User: Which surface of the Methylobacterium HicB family protein does this 75-residue minibinder cover?

Target: MRVRDYHVEVDRAPPEEGGYLIATVPDLPGCTSDGDDWASVEANVADAIDTWIAAARRLGRPVPPPAAIVEKRA

Starting binder: SIEEEVKRLFRFLTKLYTDVKAGKAKESNKEIAALLNKIMAYIEGLIEKYSGDQAAVETNEIILEVAKITLELVQ

In silico complex, binder last:
């Protein structure tokens, strides 16, 4: 998945925990969200990215750029 | 672990921030402010505890800033 130009890794919780989707943004340390389906997690991670960037800018920190497609050379 | 705690805090604070900004939060502004002050104190403690881990400090400072932004919305 790609959101706001960032690569987003999506995993799912075990069925005994509800099987919800968890999104992680590797290029933005600590940036995660979740959702019950693809549309929900996509919207939630967009909000998470926007929030992370807003906080970084308030601190005067550079926003890490979206990584290129690193899986190409695999 | 510090990584899992950081992720939980960010997920919670991002959700709270978005709900407050959209006018969807069910809690009163006073309740949200009280919760945010507790979370901020906790994050400040994590920054001190893990001060030798620069990556953890930087991540926790982002999360602390999210809490500050949210607190400004409810004050």

Expert: It covers a target helix, from Asp47 to Leu59, the loop residue Arg61 beyond it, and a loop and strand running from Gly30 to Asp34. The binder's first helix spans the strand and the early part of the target helix, while its third helix lies along the later part and reaches Arg61. All structures and outcomes here are computed predictions, with no binding measured.

User: Assume F10S is introduced into the binder. Is binding predicted to drop?

Expert: No, it is predicted to stay about level. Phe10, in the first helix, rests against the target's Gly30, Cys31, Ala48 and Trp52. Serine instead hydrogen-bonds to the backbone of Gly30 and Thr32. Nearby, some packing is lost, but binder Arg11 and Thr14 gain hydrogen bonds to target Tyr20 and Thr32, respectively. Polar contacts may therefore offset the missing ring. The start remains the running best.

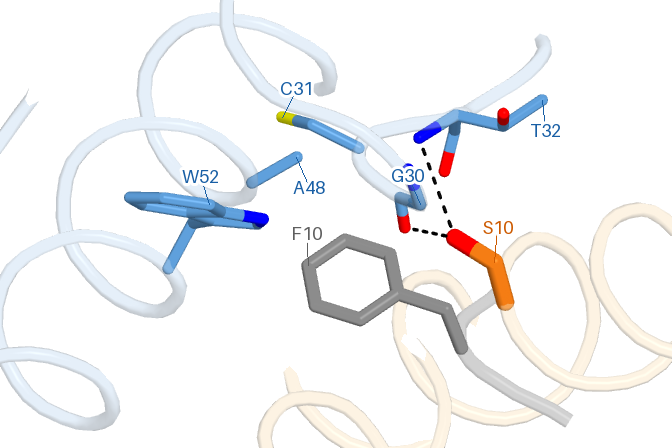
F10S beside target Gly30, Thr32 and Trp52, with the old side chain gray, the new one orange and target residues blue. Dashes in these pictures mark polar contacts in a single prediction; only those that persist from model to model count as bonds in the text.

User: Quick check on V6L with I62A: gain, loss, or wash?

Expert: A predicted loss, so neither is kept. Ile62, in the binder's third helix, nestles among target Trp52, Ala55, Ala56 and Leu59, a hydrophobic patch that alanine hardly reaches. Binder Val6 only grazes target Gly30, and leucine there makes no lasting contact. The unfilled patch is the likelier cause, though the substitutions are not separated.

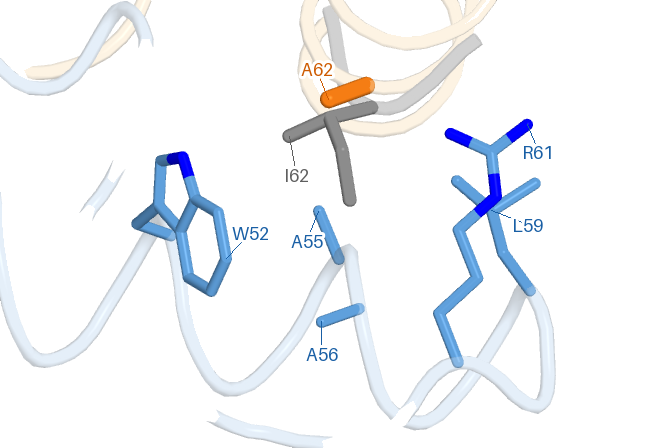
I62A with target Trp52, Ala55, Ala56 and Leu59.

User: R11K with T14A would impair recognition of the target. True?

Expert: Not true; predicted recognition improves, and this variant becomes the running best. In the first helix, Lys11 keeps arginine's salt bridge to target Asp34 and its contact with Thr32 and Ser33, but no longer packs against Asp34. Binder position 14 shifts from target Ala48 to Thr51. Alanine favors helices and may fit more easily here, but neither substitution can be credited alone.

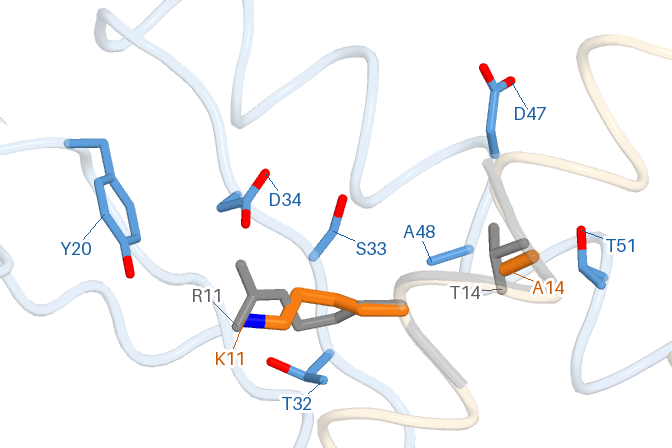
R11K and T14A with target Thr32, Ser33, Asp34, Ala48 and Thr51.

User: Say what E61H does to the interaction.

Expert: Nothing notable; the modelled interaction holds, and Glu61 stays. This third-helix glutamate forms a salt bridge with the target's Arg61, whereas histidine only brushes that arginine and Leu59. The bridge seems to add little, as is common for ion pairs near water.

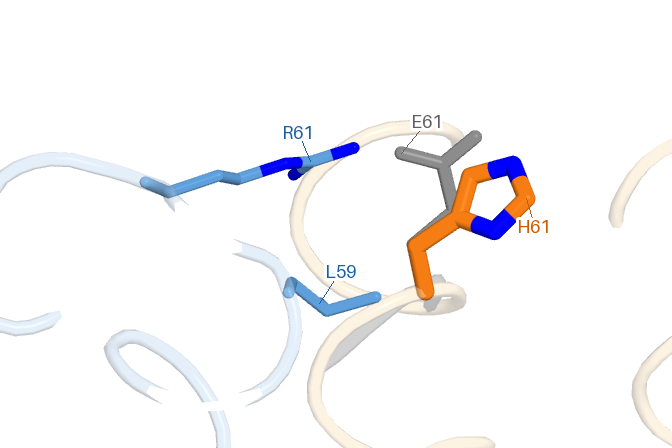
E61H with target Leu59 and Arg61.

User: In your view, is the variant with E58Y and E65Y a gain or a loss?

Expert: Seemingly a large loss in predicted binding, so it is dropped. In the third helix, Glu58 has a backbone hydrogen bond with target Arg61, while Glu65 lies against Ala55 and Leu59 and forms a salt bridge with target Arg58. Neither tyrosine holds a contact, and the binder sits in a different pose. Lost charge or added bulk at either position could be responsible.

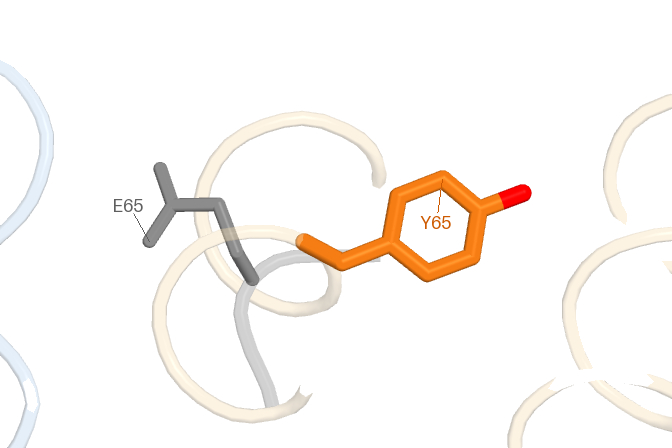
E65Y with the old binder laid onto the new pose and no target residue close enough to draw.

User: Suppose E58D is introduced. Does predicted binding fall?

Expert: No, it is expected to stay level. The shorter aspartate loses glutamate's packing against target Arg61 but retains the negative charge and the backbone hydrogen bond, which may be enough. The running best is unchanged.

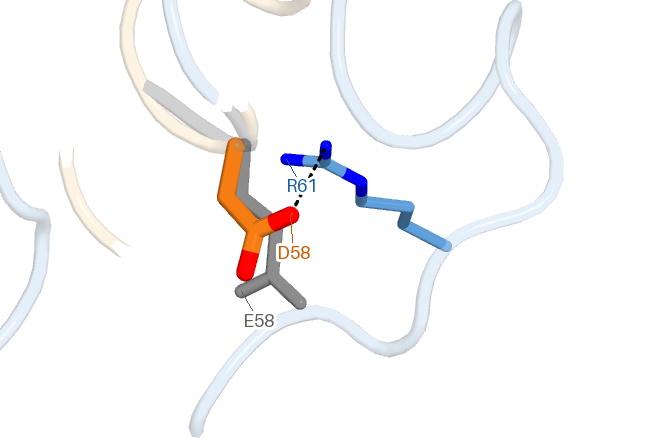
E58D with target Arg61.

User: K11R with I62M: gain, loss, or wash?

Expert: A computed loss, and neither is carried forward. Binder Arg11 regains packing against target Asp34 and keeps the salt bridge. Met62 touches the same target residues as isoleucine, while binder Phe10 loses touch with target Gly30. Such similar contacts do not readily explain the result. Flexible methionine may fit less snugly than branched isoleucine, or lysine may be preferable at 11.

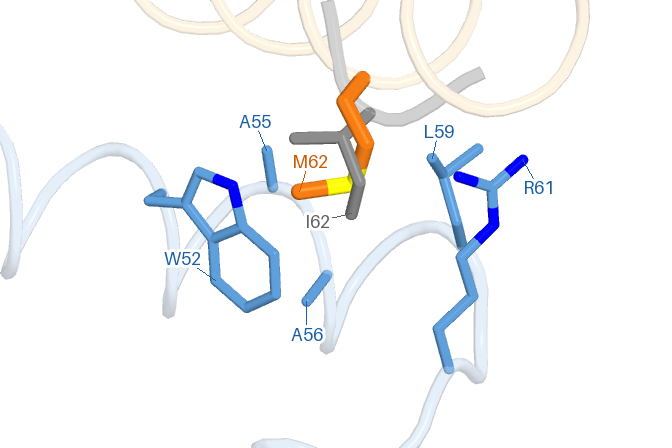
I62M with target Trp52, Ala55, Ala56, Leu59 and Arg61.

User: N37K would impair recognition. True?

Expert: Not true; predicted recognition stays steady. Position 37 is in the binder's second helix, where neither asparagine nor lysine has a stable contact with the target. Asn37 stays.

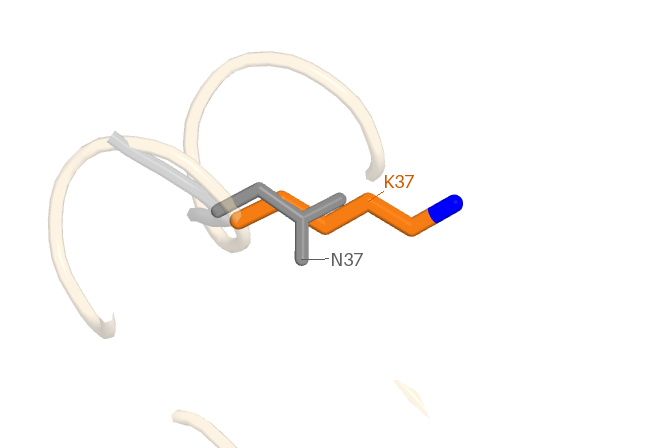
N37K, with no target residue near enough to draw.

User: Say what A14S and T18N together do to the interaction.

Expert: Nothing notable in the prediction, so neither is kept. In the first helix, Ala14 rests on target Thr51, which serine only skims. Thr18 is at the fringe of target Asp47 and Thr51, whereas asparagine packs against the former and hydrogen-bonds to the latter. A loss and a gain may cancel, or both may matter little.

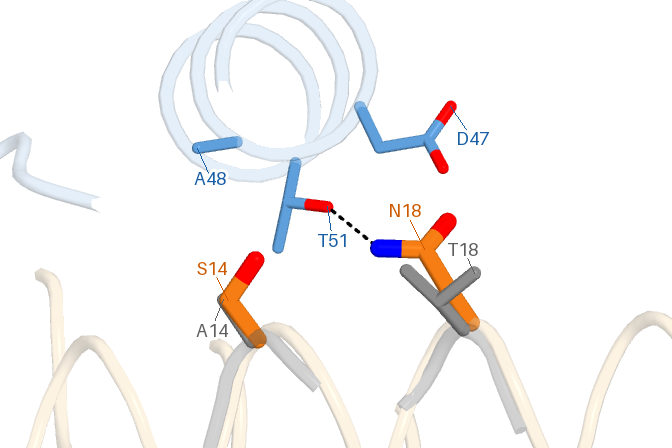
A14S and T18N with target Asp47, Ala48 and Thr51.

User: Would you call K11S with I62D a gain or a loss?

Expert: Seemingly a large loss in modelled binding, and the variant is set aside. The binder cannot be placed reliably, so its new contacts are unknown. Serine cannot reproduce the salt bridge from Lys11 to target Asp34, and aspartate brings a charge where Ile62 meets the hydrophobic patch around target Trp52. Burying that charge would probably be costly, but both substitutions may contribute.

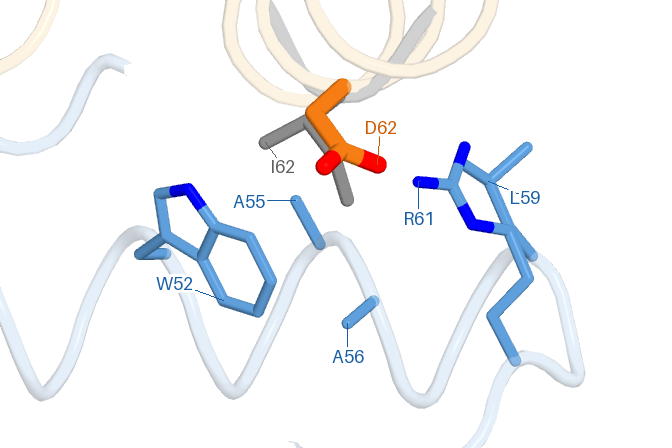
I62D laid onto the earlier design's pose, with target Trp52, Ala55, Ala56 and Leu59.

User: Assume I69V is introduced. Is binding predicted to drop?

Expert: No, it is predicted to stay about the same. In the running best, third-helix Ile69 touches target Ala55 and Arg58. Valine, one carbon smaller, reaches only Arg58, which suggests that this Ala55 contact is dispensable. The substitution is not kept.

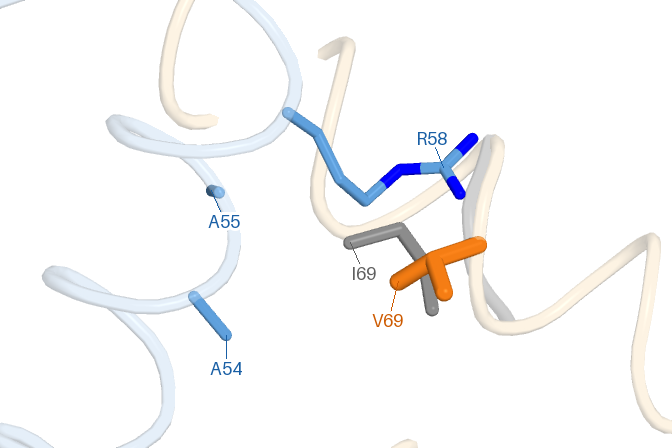
I69V with target Ala54, Ala55 and Arg58.

User: Quick check on V6Q: gain, loss, or wash?

Expert: A predicted gain, and Gln6 joins Lys11 and Ala14 in the running best. Valine, in the first helix, just grazes target Gly30, and glutamine has no persistent contact, so the interface does not explain it. A polar residue that favors helices may simply suit this peripheral position.

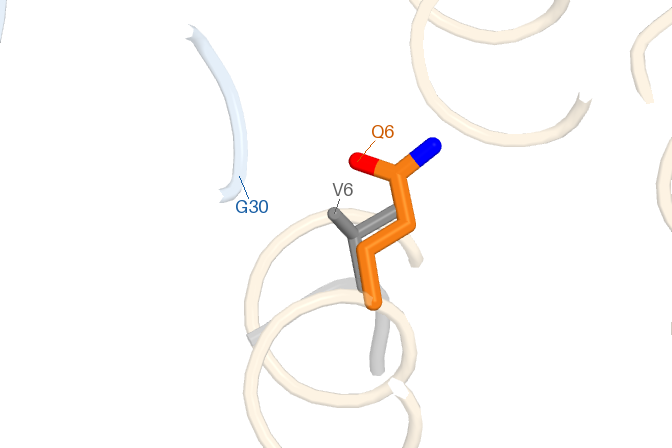
V6Q with target Gly30.

User: On this new background, E58D would impair recognition. True?

Expert: Not true; computed recognition again holds steady. This time aspartate preserves both the backbone hydrogen bond and the packing with target Arg61. Either acidic side chain appears to serve, and Glu58 stays.

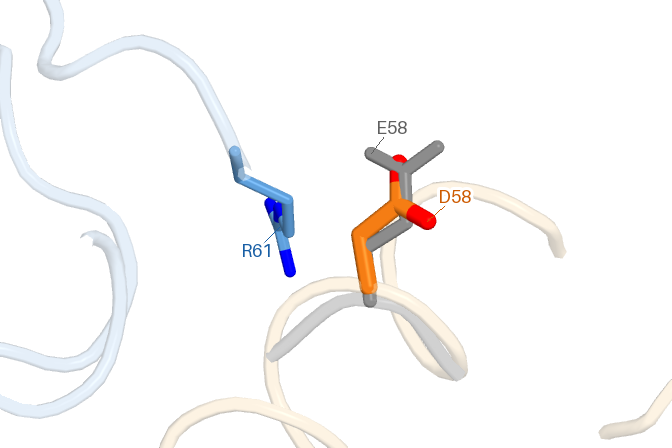
E58D beside target Arg61.

User: Say what I69M does to the interaction.

Expert: It is predicted to tighten it, and the variant becomes the running best. Methionine keeps isoleucine's contacts with target Ala55 and Arg58 and also reaches Ala54, which isoleucine touches in the starting design but not on this background. The longer nonpolar chain plausibly covers this stretch of helix more fully.

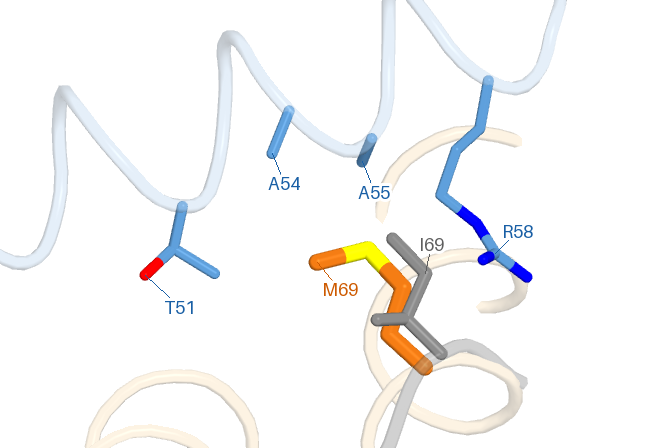
I69M with target Thr51, Ala54, Ala55 and Arg58.

User: Do you read E58D with E61D as a gain or a loss?

Expert: Seemingly neither; the prediction is a wash, and both glutamates stay. Binder Asp58 maintains the contacts with target Arg61, while Asp61 loses the salt bridge and only brushes that arginine and Leu59. As with E61H, the bridge looks optional.

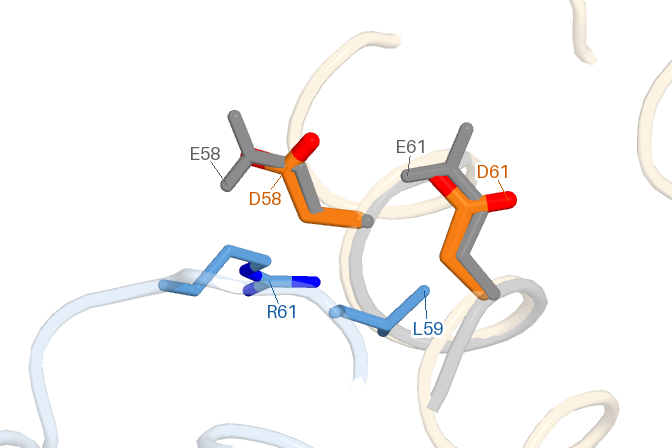
E58D and E61D with target Leu59 and Arg61.

User: Suppose E4M and E58D are introduced together. Is binding expected to drop?

Expert: No, it is expected to stay level, and neither is kept. First-helix position 4 makes no regular contact as glutamate or methionine, and Asp58 engages target Arg61 much as glutamate does.

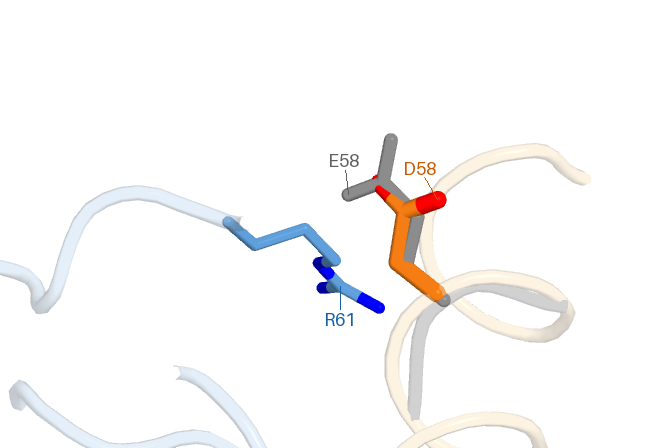
E58D next to target Arg61.

User: Which design comes out best, and what does this target want from a binder?

Expert: The best carries V6Q, R11K, T14A and I69M. It ranks far above the start in predicted binding, and its interface is modelled with confidence.

Final binder: SIEEEQKRLFKFLAKLYTDVKAGKAKESNKEIAALLNKIMAYIEGLIEKYSGDQAAVETNEIILEVAKMTLELVQ

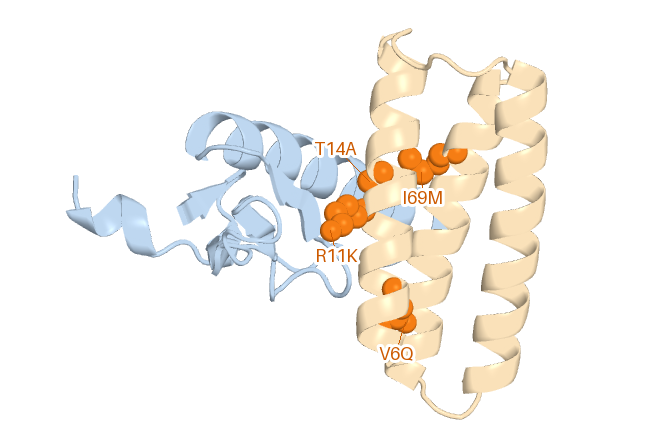
The whole final complex, with the target pale blue, the binder pale orange and the side chains from V6Q, R11K, T14A and I69M as orange spheres.

Along the target helix, the predictions favor nonpolar side chains: isoleucine at binder position 62 against Trp52, Ala55, Ala56 and Leu59, and methionine at 69 against Ala54, Ala55 and Arg58. Binder Tyr17 and Val66 meet target Thr51 but are never varied. Acidic residues border this patch, with binder Glu65 and Glu72 pairing with target Arg58, and either glutamate or aspartate at 58 meeting target Arg61.

In the binder's first helix, they favor Lys11, opposite target Asp34, in combination with a small Ala14, plus glutamine at 6 outside the direct contacts. Position 10 accepts either phenylalanine's packing or serine's hydrogen bonds, and in the third helix position 61 can do without its salt bridge.

They argue against shrinking, charging or reshaping Ile62, removing the positive charge at 11, and putting tyrosines at 58 and 65. Each of those warnings rests on paired substitutions, so the blame for any single one remains an inference.